# Fitting a minibinder to the loops of a CbrC family protein

Let's begin with the surface our binder covers. It is a patch of loops on a CbrC family protein from Eubacteriales, where a tyrosine, a tryptophan and a valine lie among acidic side chains.

Here is the target: MPFPVFKYHPDPFKTKIFKRRDAAVVCPCCEKETFVTYEGPFYSVEEVENLCPGCIASGAAAKKFDGAFQDSESADEVSDPEKLEELTCRTPGYCGWQQEYWRAHCDDYCAFLGCVGWRELEEMGLTAEVSEDPGLDAWFKENLTGLSNGGSLQGYLFQCLHCGKHLLHIDCD

And here is our starting design, a three-helix minibinder of 71 residues: MEKIIKRIRKLYREIYNYLRGKLSDKRARKLFERANELFDEFVEALDNGEATKRKLKRFLRKLIRIKHKIR

In silico complex, binder last:
Amino acid sequence: MPFPVFKYHPDPFKTKIFKRRDAAVVCPCCEKETFVTYEGPFYSVEEVENLCPGCIASGAAAKKFDGAFQDSESADEVSDPEKLEELTCRTPGYCGWQQEYWRAHCDDYCAFLGCVGWRELEEMGLTAEVSEDPGLDAWFKENLTGLSNGGSLQGYLFQCLHCGKHLLHIDCD
Amino acid sequence: MEKIIKRIRKLYREIYNYLRGKLSDKRARKLFERANELFDEFVEALDNGEATKRKLKRFLRKLIRIKHKIR
């Protein structure tokens, strides 16, 4: 089966939220074998492991286990409730130091591009752009050069699907 | 409600057992302290009769995040 497209998480192997396996495992949602498994959080009362990408994209996993990949209270508000449904039920999540958060821009959720530090932002040419974000807390703006990928002050990079603007969410361990 | 409580206790035990042997690492110590604080709050909420289903789900979500961070 072809790998599904995730609008809000477009490069999920780069972010390592999926694992490619040498031997197949059984997806608990569709009960079929998969060589690719979801490694991120899934918020459900029942313990669920080894979800395949198709069961995430279709919303079947969220429905079967009454679960979610994001907390709806930890995302920006957008006007179309179907976008929140896609984000929480049909989009693979990411794992932060604290409660993950999902940035929006242009009345839509942004695409999560991965974890970044200051060095990665410099290499991408994004330091000025992310420093101008009015939604970023003043303390974080004053301390942006302290961002370290995998370190104590962690950046999470987002990009607006409509205008291309880059935004950060930031947390610390 | 008993199912959520049972899952929280099991998940905390798994986190505790994994991290207690790794406390020479600063990051592991921070996660260990965070998990212990969460579990103490959970126990206090149970003891005070303040453990609503919504509150239990929040404890569970926080522990799930810690588990994914220690892998």

Helix 1 of the binder meets the target around Val45 and Glu47. Helix 2 faces the target's Trp97 and Asp173, and helix 3 lies across its Tyr43 and Gln99. Each mutant is made from the current lead, meaning the best binder so far. Every structure and every effect on binding you will meet is computed, and none is measured.

## Arginine 65 to phenylalanine

We start in helix 3, putting phenylalanine in place of Arg65. The arginine hydrogen-bonds to the target's Tyr43 and Gln99, rests against both, and forms a salt bridge with its Glu100.

The mutant ranks better and becomes the current lead. Phe65 lies against target Trp97, Gln98 and Gln99, suggesting that a flat ring suits this loop. Other contacts shift too: binder Leu60 reaches target Val45, while binder Lys67 loses its salt bridge.

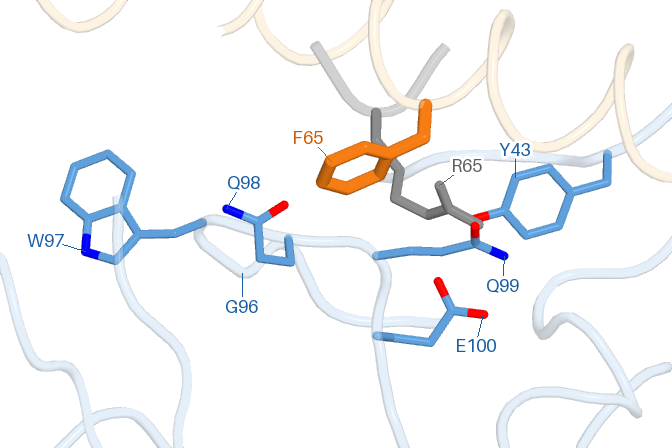
Arginine 65 to phenylalanine, with the old side chain gray, the new one orange, and target residues including Tyr43, Trp97 and Gln99 blue. Throughout, dashed lines are the polar contacts of just the one model drawn; a bond that most other predictions lack is treated as absent in the text.

## Leucine 31 to phenylalanine, arginine 61 to tyrosine

Now two rings go in together. In the current lead, Leu31 of helix 2 has no lasting contact, while Arg61 of helix 3 leans on target Tyr43 and Asp71 and pairs its charge with Asp71 and Glu73.

Predicted binding is improved, and we carry both forward. Tyr61 keeps the packing without the salt bridges, and Phe31 just grazes target Trp97. Binder Lys67 regains its bridge to target Glu47. Aromatic packing may explain the gain, but we cannot credit either mutation alone.

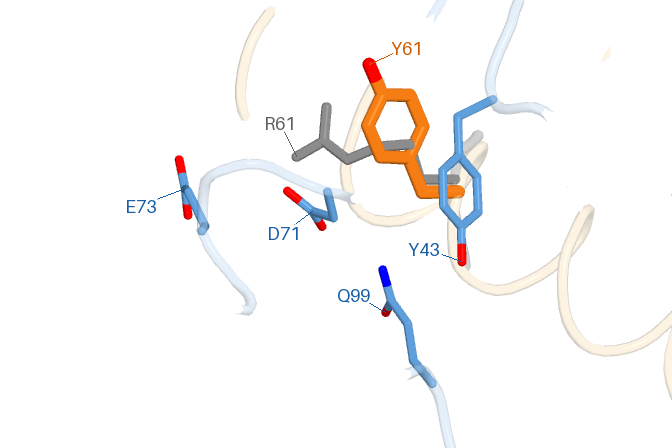
Arginine 61 to tyrosine, beside target Tyr43, Asp71 and Glu73.

## Lysine 30 to histidine

On helix 2, Lys30 sits against target Asp173 in a salt bridge. What happens with histidine there?

The change is expected to hurt, so lysine stays. His30 makes no stable contact, probably because it is shorter and mostly uncharged.

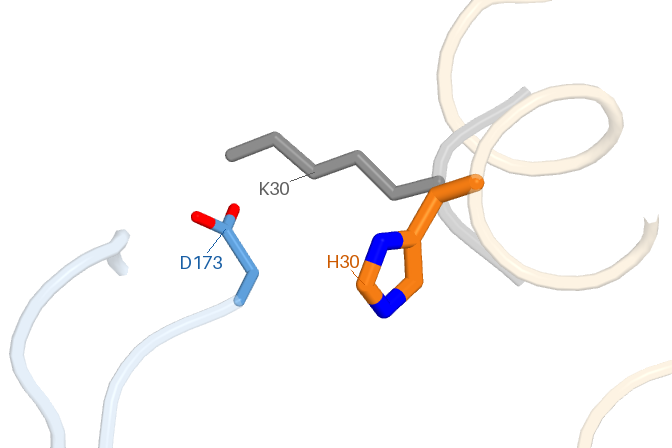
Lysine 30 to histidine, near target Asp173.

## Arginine 54 to methionine

Here methionine replaces Arg54, which reaches from helix 3 to form a salt bridge with target Glu73.

This mutant comes out behind in the prediction. Met54 finds no regular partner, and the missing charge pair is the likely cost.

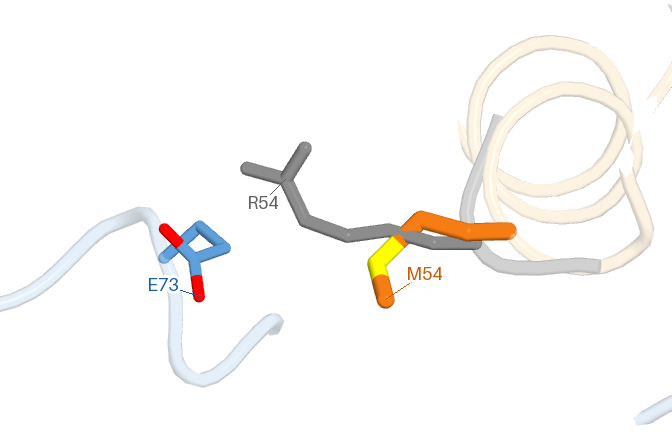
Arginine 54 to methionine, near target Glu73.

## Glutamate 14 to isoleucine, arginine 54 to phenylalanine

Next, two charged residues turn hydrophobic. Glu14 of helix 1 sits near a like charge, target Glu47, and binder Arg54 pairs with target Glu73.

The mutant ranks far worse and is dropped. It cannot be placed reliably on the target, so we have no new contacts to interpret.

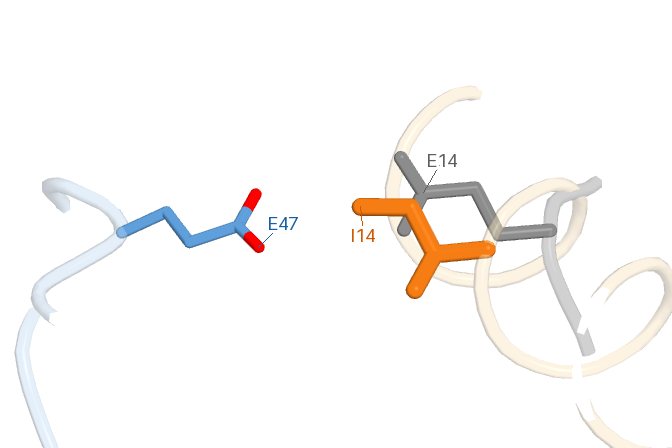
Glutamate 14 to isoleucine near target Glu47, with the mutant overlaid on the current lead's pose.

## Arginine 34 to lysine, phenylalanine 65 to tyrosine

Both of these swaps are conservative. Arg34 of helix 2 hydrogen-bonds to the target's Gln98 and Trp97 backbone, while binder Phe65 covers the same loop from Trp97 to Gln99.

Predicted binding is essentially unchanged, and the current lead stands. Lys34 keeps only the bond to target Gln98. Tyr65 leaves target Trp97, touches Pro41, and bonds to the backbone of Gly96 and Gln98. Gains and losses may cancel.

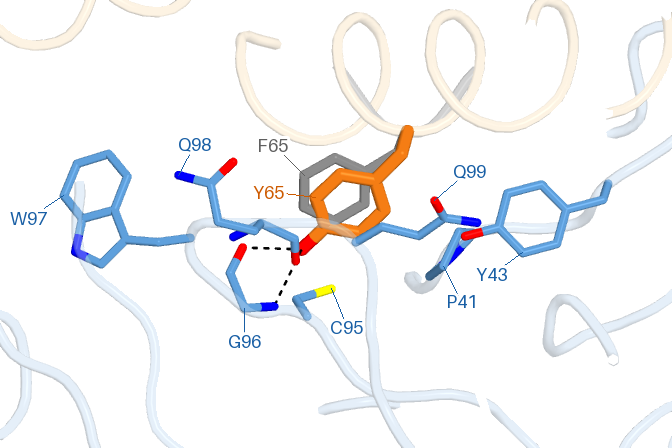
Phenylalanine 65 to tyrosine, among target Pro41, Gly96, Trp97 and Gln98.

## Arginine 34 to glutamate, lysine 69 to methionine

Now we reverse the charge of Arg34, which bonds to target Trp97 and Gln98, and remove that of Lys69. This helix 3 lysine lies on target Trp97 and bonds to the Gly96 backbone.

Predicted binding is sharply reduced. Met69 still rests on the tryptophan, but Glu34 only brushes target Gln98, and binder Lys30 loses its salt bridge. Plausibly, losing hydrogen-bond donors and adding negative charge both sit poorly with this acidic surface.

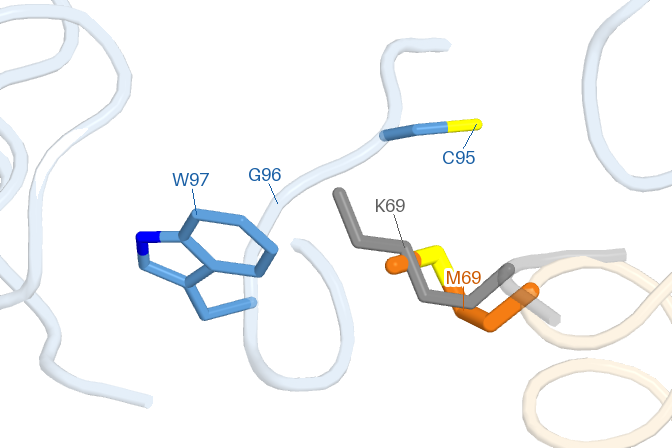
Lysine 69 to methionine, beside target Cys95, Gly96 and Trp97.

## Glutamate 14 to glutamine

Back on helix 1, Glu14 lies close to target Glu47. Glutamine keeps its shape and takes away its charge.

The mutant ranks worse. The like-charge pairing is gone, and Gln14 makes no lasting contact; the interface does not explain this result.

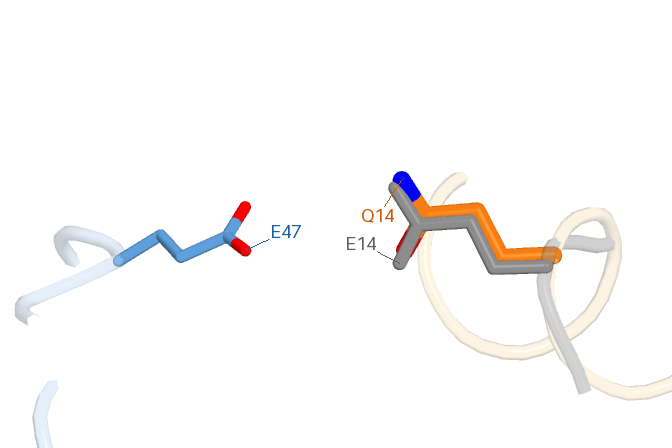
Glutamate 14 to glutamine, near target Glu47.

## Lysine 62 to serine

Lys62 of helix 3 has only a glancing contact with target Gln99, and here it shrinks to serine.

Predicted binding is reduced. Ser62 touches that glutamine just as lightly, so the contacts tell us little. Perhaps lysine's charge or its greater preference for helices matters.

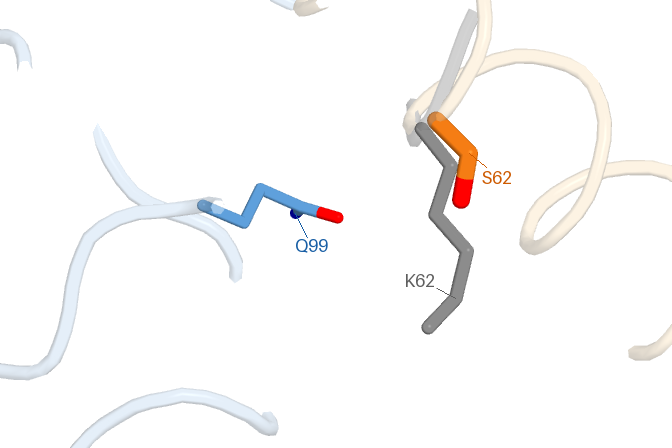
Lysine 62 to serine, near target Gln99.

## Lysine 26 to arginine

Take Lys26, on helix 2, which has no consistent contact with the target, and make it arginine.

The prediction puts this mutant behind. Yet Arg26 gains a hydrogen bond to target Ser152 and a salt bridge with Asp173. Those contacts cannot account for the loss, and they remind us that an added interaction need not improve a design.

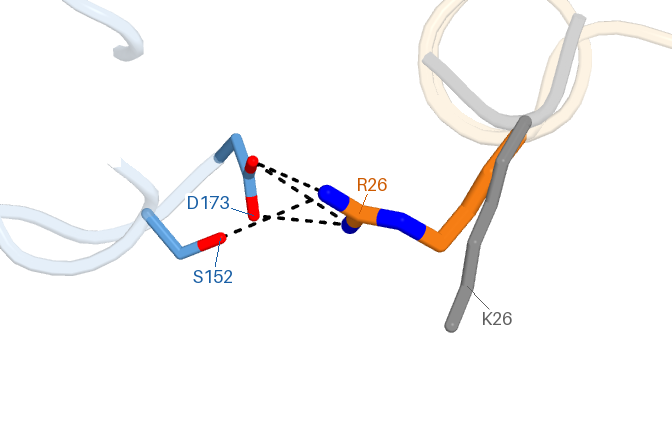
Lysine 26 to arginine, beside target Ser152 and Asp173.

## Tyrosine 61 to methionine, phenylalanine 65 to tyrosine

This pair changes neighboring rings on helix 3. Tyr61 rests on target Tyr43 and Asp71, and Phe65 on target Trp97 through Gln99.

Together they are expected to hurt a great deal. Met61 keeps the same partners, and Tyr65 again trades target Trp97 for backbone hydrogen bonds. Since Tyr65 is tolerated alongside Lys34, suspicion falls on losing the ring at 61, though that change is not isolated.

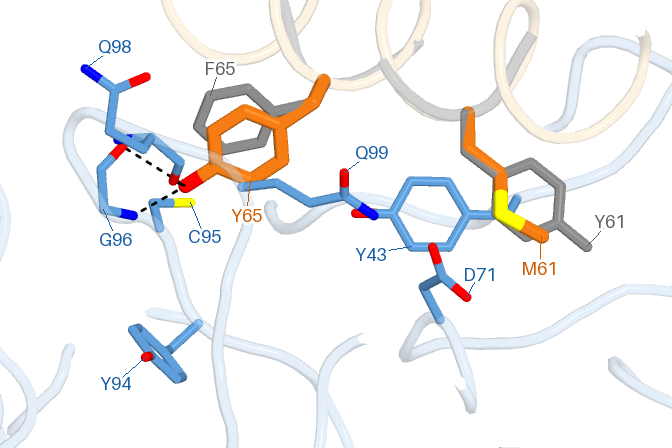
Tyrosine 61 to methionine and phenylalanine 65 to tyrosine, with target Tyr43, Asp71, Gly96 and Gln98.

## Leucine 60 to isoleucine, lysine 62 to isoleucine

Two isoleucines now enter helix 3, replacing Leu60, which sits against target Val45, and Lys62, which skims target Gln99.

This one comes out far behind in the prediction. Both isoleucines touch the target only faintly, and binder Arg58 loses its hold on target Glu73. Two side chains that branch close to the backbone may alter how the helix sits.

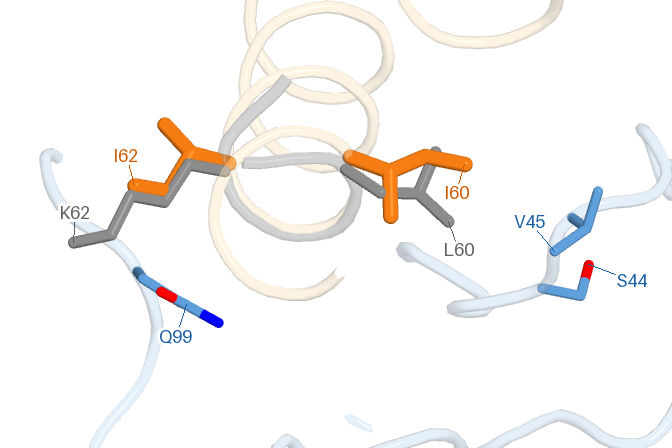
Leucine 60 and lysine 62 to isoleucine, with target Ser44, Val45 and Gln99.

## Arginine 27 to lysine, arginine 58 to proline

Here two arginines change. Arg27 of helix 2 lies on target Trp97, bonds to the Gly150 backbone and pairs with Asp173. Arg58 of helix 3 forms salt bridges with target Asp71 and Glu73.

The pair ranks worse. Lys27 keeps only the tryptophan contact, Pro58 has no steady partner, and binder Arg54 loses its bridge too. Lost charge pairs are a likely cause, and proline may also distort the helix.

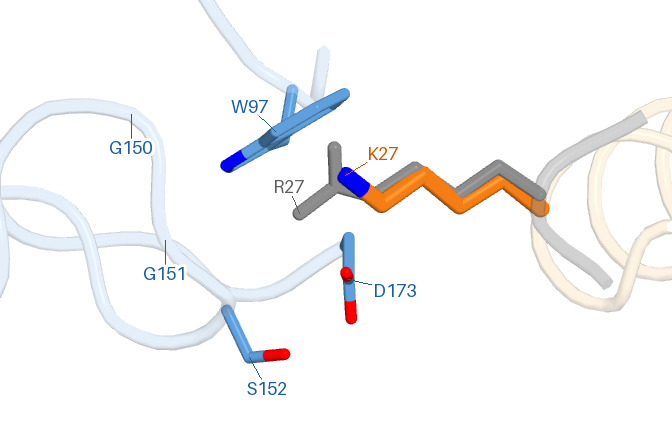
Arginine 27 to lysine, among target Trp97, Gly150 and Asp173.

## Leucine 60 to alanine

What if Leu60, resting on target Val45, is trimmed to alanine?

That is expected to hurt. Ala60 no longer holds the valine, and binder Arg7 loses its bond to the backbone of target Ser44. This position seems to need hydrophobic reach.

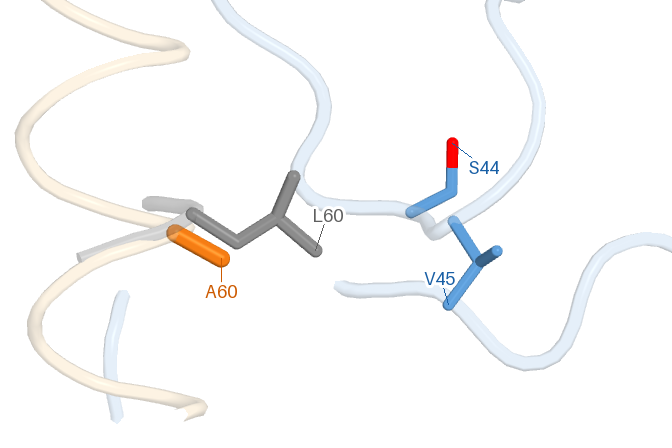
Leucine 60 to alanine, beside target Ser44 and Val45.

## Leucine 60 to serine, tyrosine 61 to phenylalanine

Now Leu60, against target Val45, becomes small and polar, while Tyr61, against target Tyr43 and Asp71, sheds its hydroxyl.

We see reduced predicted binding. Phe61 keeps both partners, but Ser60 loses the valine. Given the alanine result, position 60 is the likelier cause.

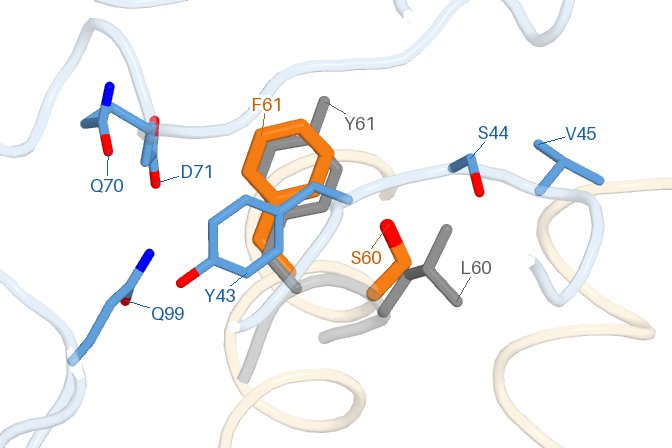
Leucine 60 to serine and tyrosine 61 to phenylalanine, with target Tyr43, Val45 and Asp71.

## Leucine 60 to isoleucine, lysine 67 to histidine

Isoleucine takes the place of Leu60 against target Val45. Farther along helix 3, histidine replaces Lys67, the salt-bridge partner of target Glu47.

The mutant ranks about the same, so neither mutation is kept. Ile60 holds the valine this time. His67 hardly reaches the glutamate, but binder Lys10 and Arg71 now pair with it, perhaps compensating.

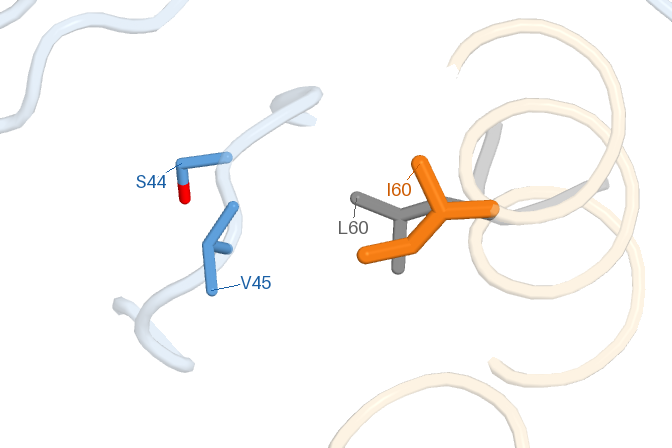
Leucine 60 to isoleucine, beside target Ser44 and Val45.

## Tyrosine 61 to tryptophan, phenylalanine 65 to serine

One side chain grows and another shrinks: Tyr61, which meets target Tyr43 and Asp71, and Phe65, which meets target Trp97 through Gln99.

In the prediction, the combination falls behind. Trp61 keeps the same neighbors, while Ser65 exchanges the loop packing for a hydrogen bond to target Glu100. That is probably a poor trade, although the larger ring at 61 may contribute.

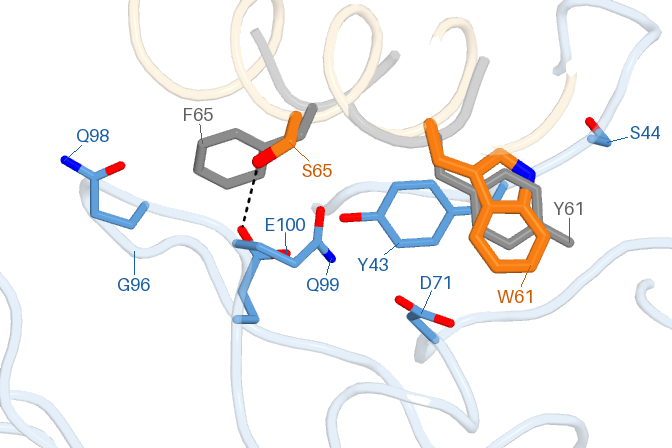
Tyrosine 61 to tryptophan and phenylalanine 65 to serine, with target Tyr43, Asp71, Gln99 and Glu100.

## Phenylalanine 65 to histidine, lysine 67 to arginine

Here histidine replaces Phe65 against target Trp97 through Gln99, and arginine replaces Lys67, which pairs with target Glu47.

These mutations are expected to help, and both join the current lead. His65 lies against target Gln98 and Gln99 and hydrogen-bonds to the backbone of Gly96 and Gln98. Arg67 keeps the bridge to target Glu47, which binder Arg7 now shares, and binder Glu14 is no longer close to it. A compact polar ring may suit the loop, but the two mutations cannot be separated.

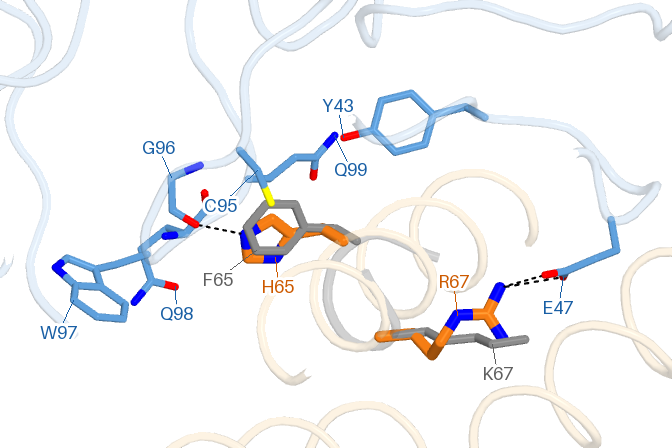
Phenylalanine 65 to histidine and lysine 67 to arginine, with target Glu47, Gly96, Gln98 and Gln99.

## What this target wants from a binder

That mutant is our best design. It carries leucine 31 to phenylalanine, arginine 61 to tyrosine, arginine 65 to histidine and lysine 67 to arginine. It ranks far better than the start, and its interface is predicted with confidence.

Here is its sequence: MEKIIKRIRKLYREIYNYLRGKLSDKRARKFFERANELFDEFVEALDNGEATKRKLKRFLYKLIHIRHKIR

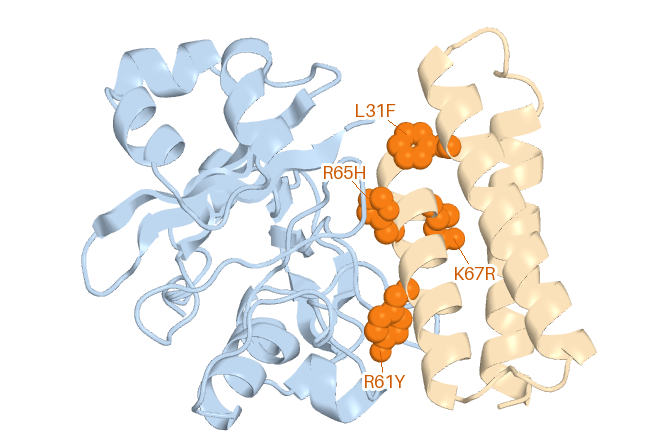
The whole final complex, with the target pale blue, the binder pale orange, and side chains that differ from the start as orange spheres.

So what do the predictions favor? In the middle of helix 3, they favor packing: a leucine-sized hydrophobic residue at 60 for target Val45, and apparently a ring at 61 for target Tyr43 and Asp71. At 65 they favor a ring against target Gln98 and Gln99. Phenylalanine is expected to help on its own, and histidine, accompanied by Arg67, ranks best.

Around that center, they favor long, positive side chains. Binder Arg27 and Lys30 meet target Asp173, binder Arg54 and Arg58 meet target Glu73, and binder Arg67 meets target Glu47. The binder's Phe31, Arg34 and Lys69 gather around target Trp97. Its Ile4, Arg7, Ile64, His68 and Arg71 also make contacts, though no mutant tests them.

The predictions argue against stripping away those salt bridges, shrinking position 60, or making helix 2 more negative. With less certainty, since the mutations come in pairs, they also disfavor giving up either ring on helix 3, or adding proline or two isoleucines to it; the charge reversal on helix 2 carries the same caveat. And they favor judging the design as a whole, because both an added salt bridge and a removed like charge can come out behind.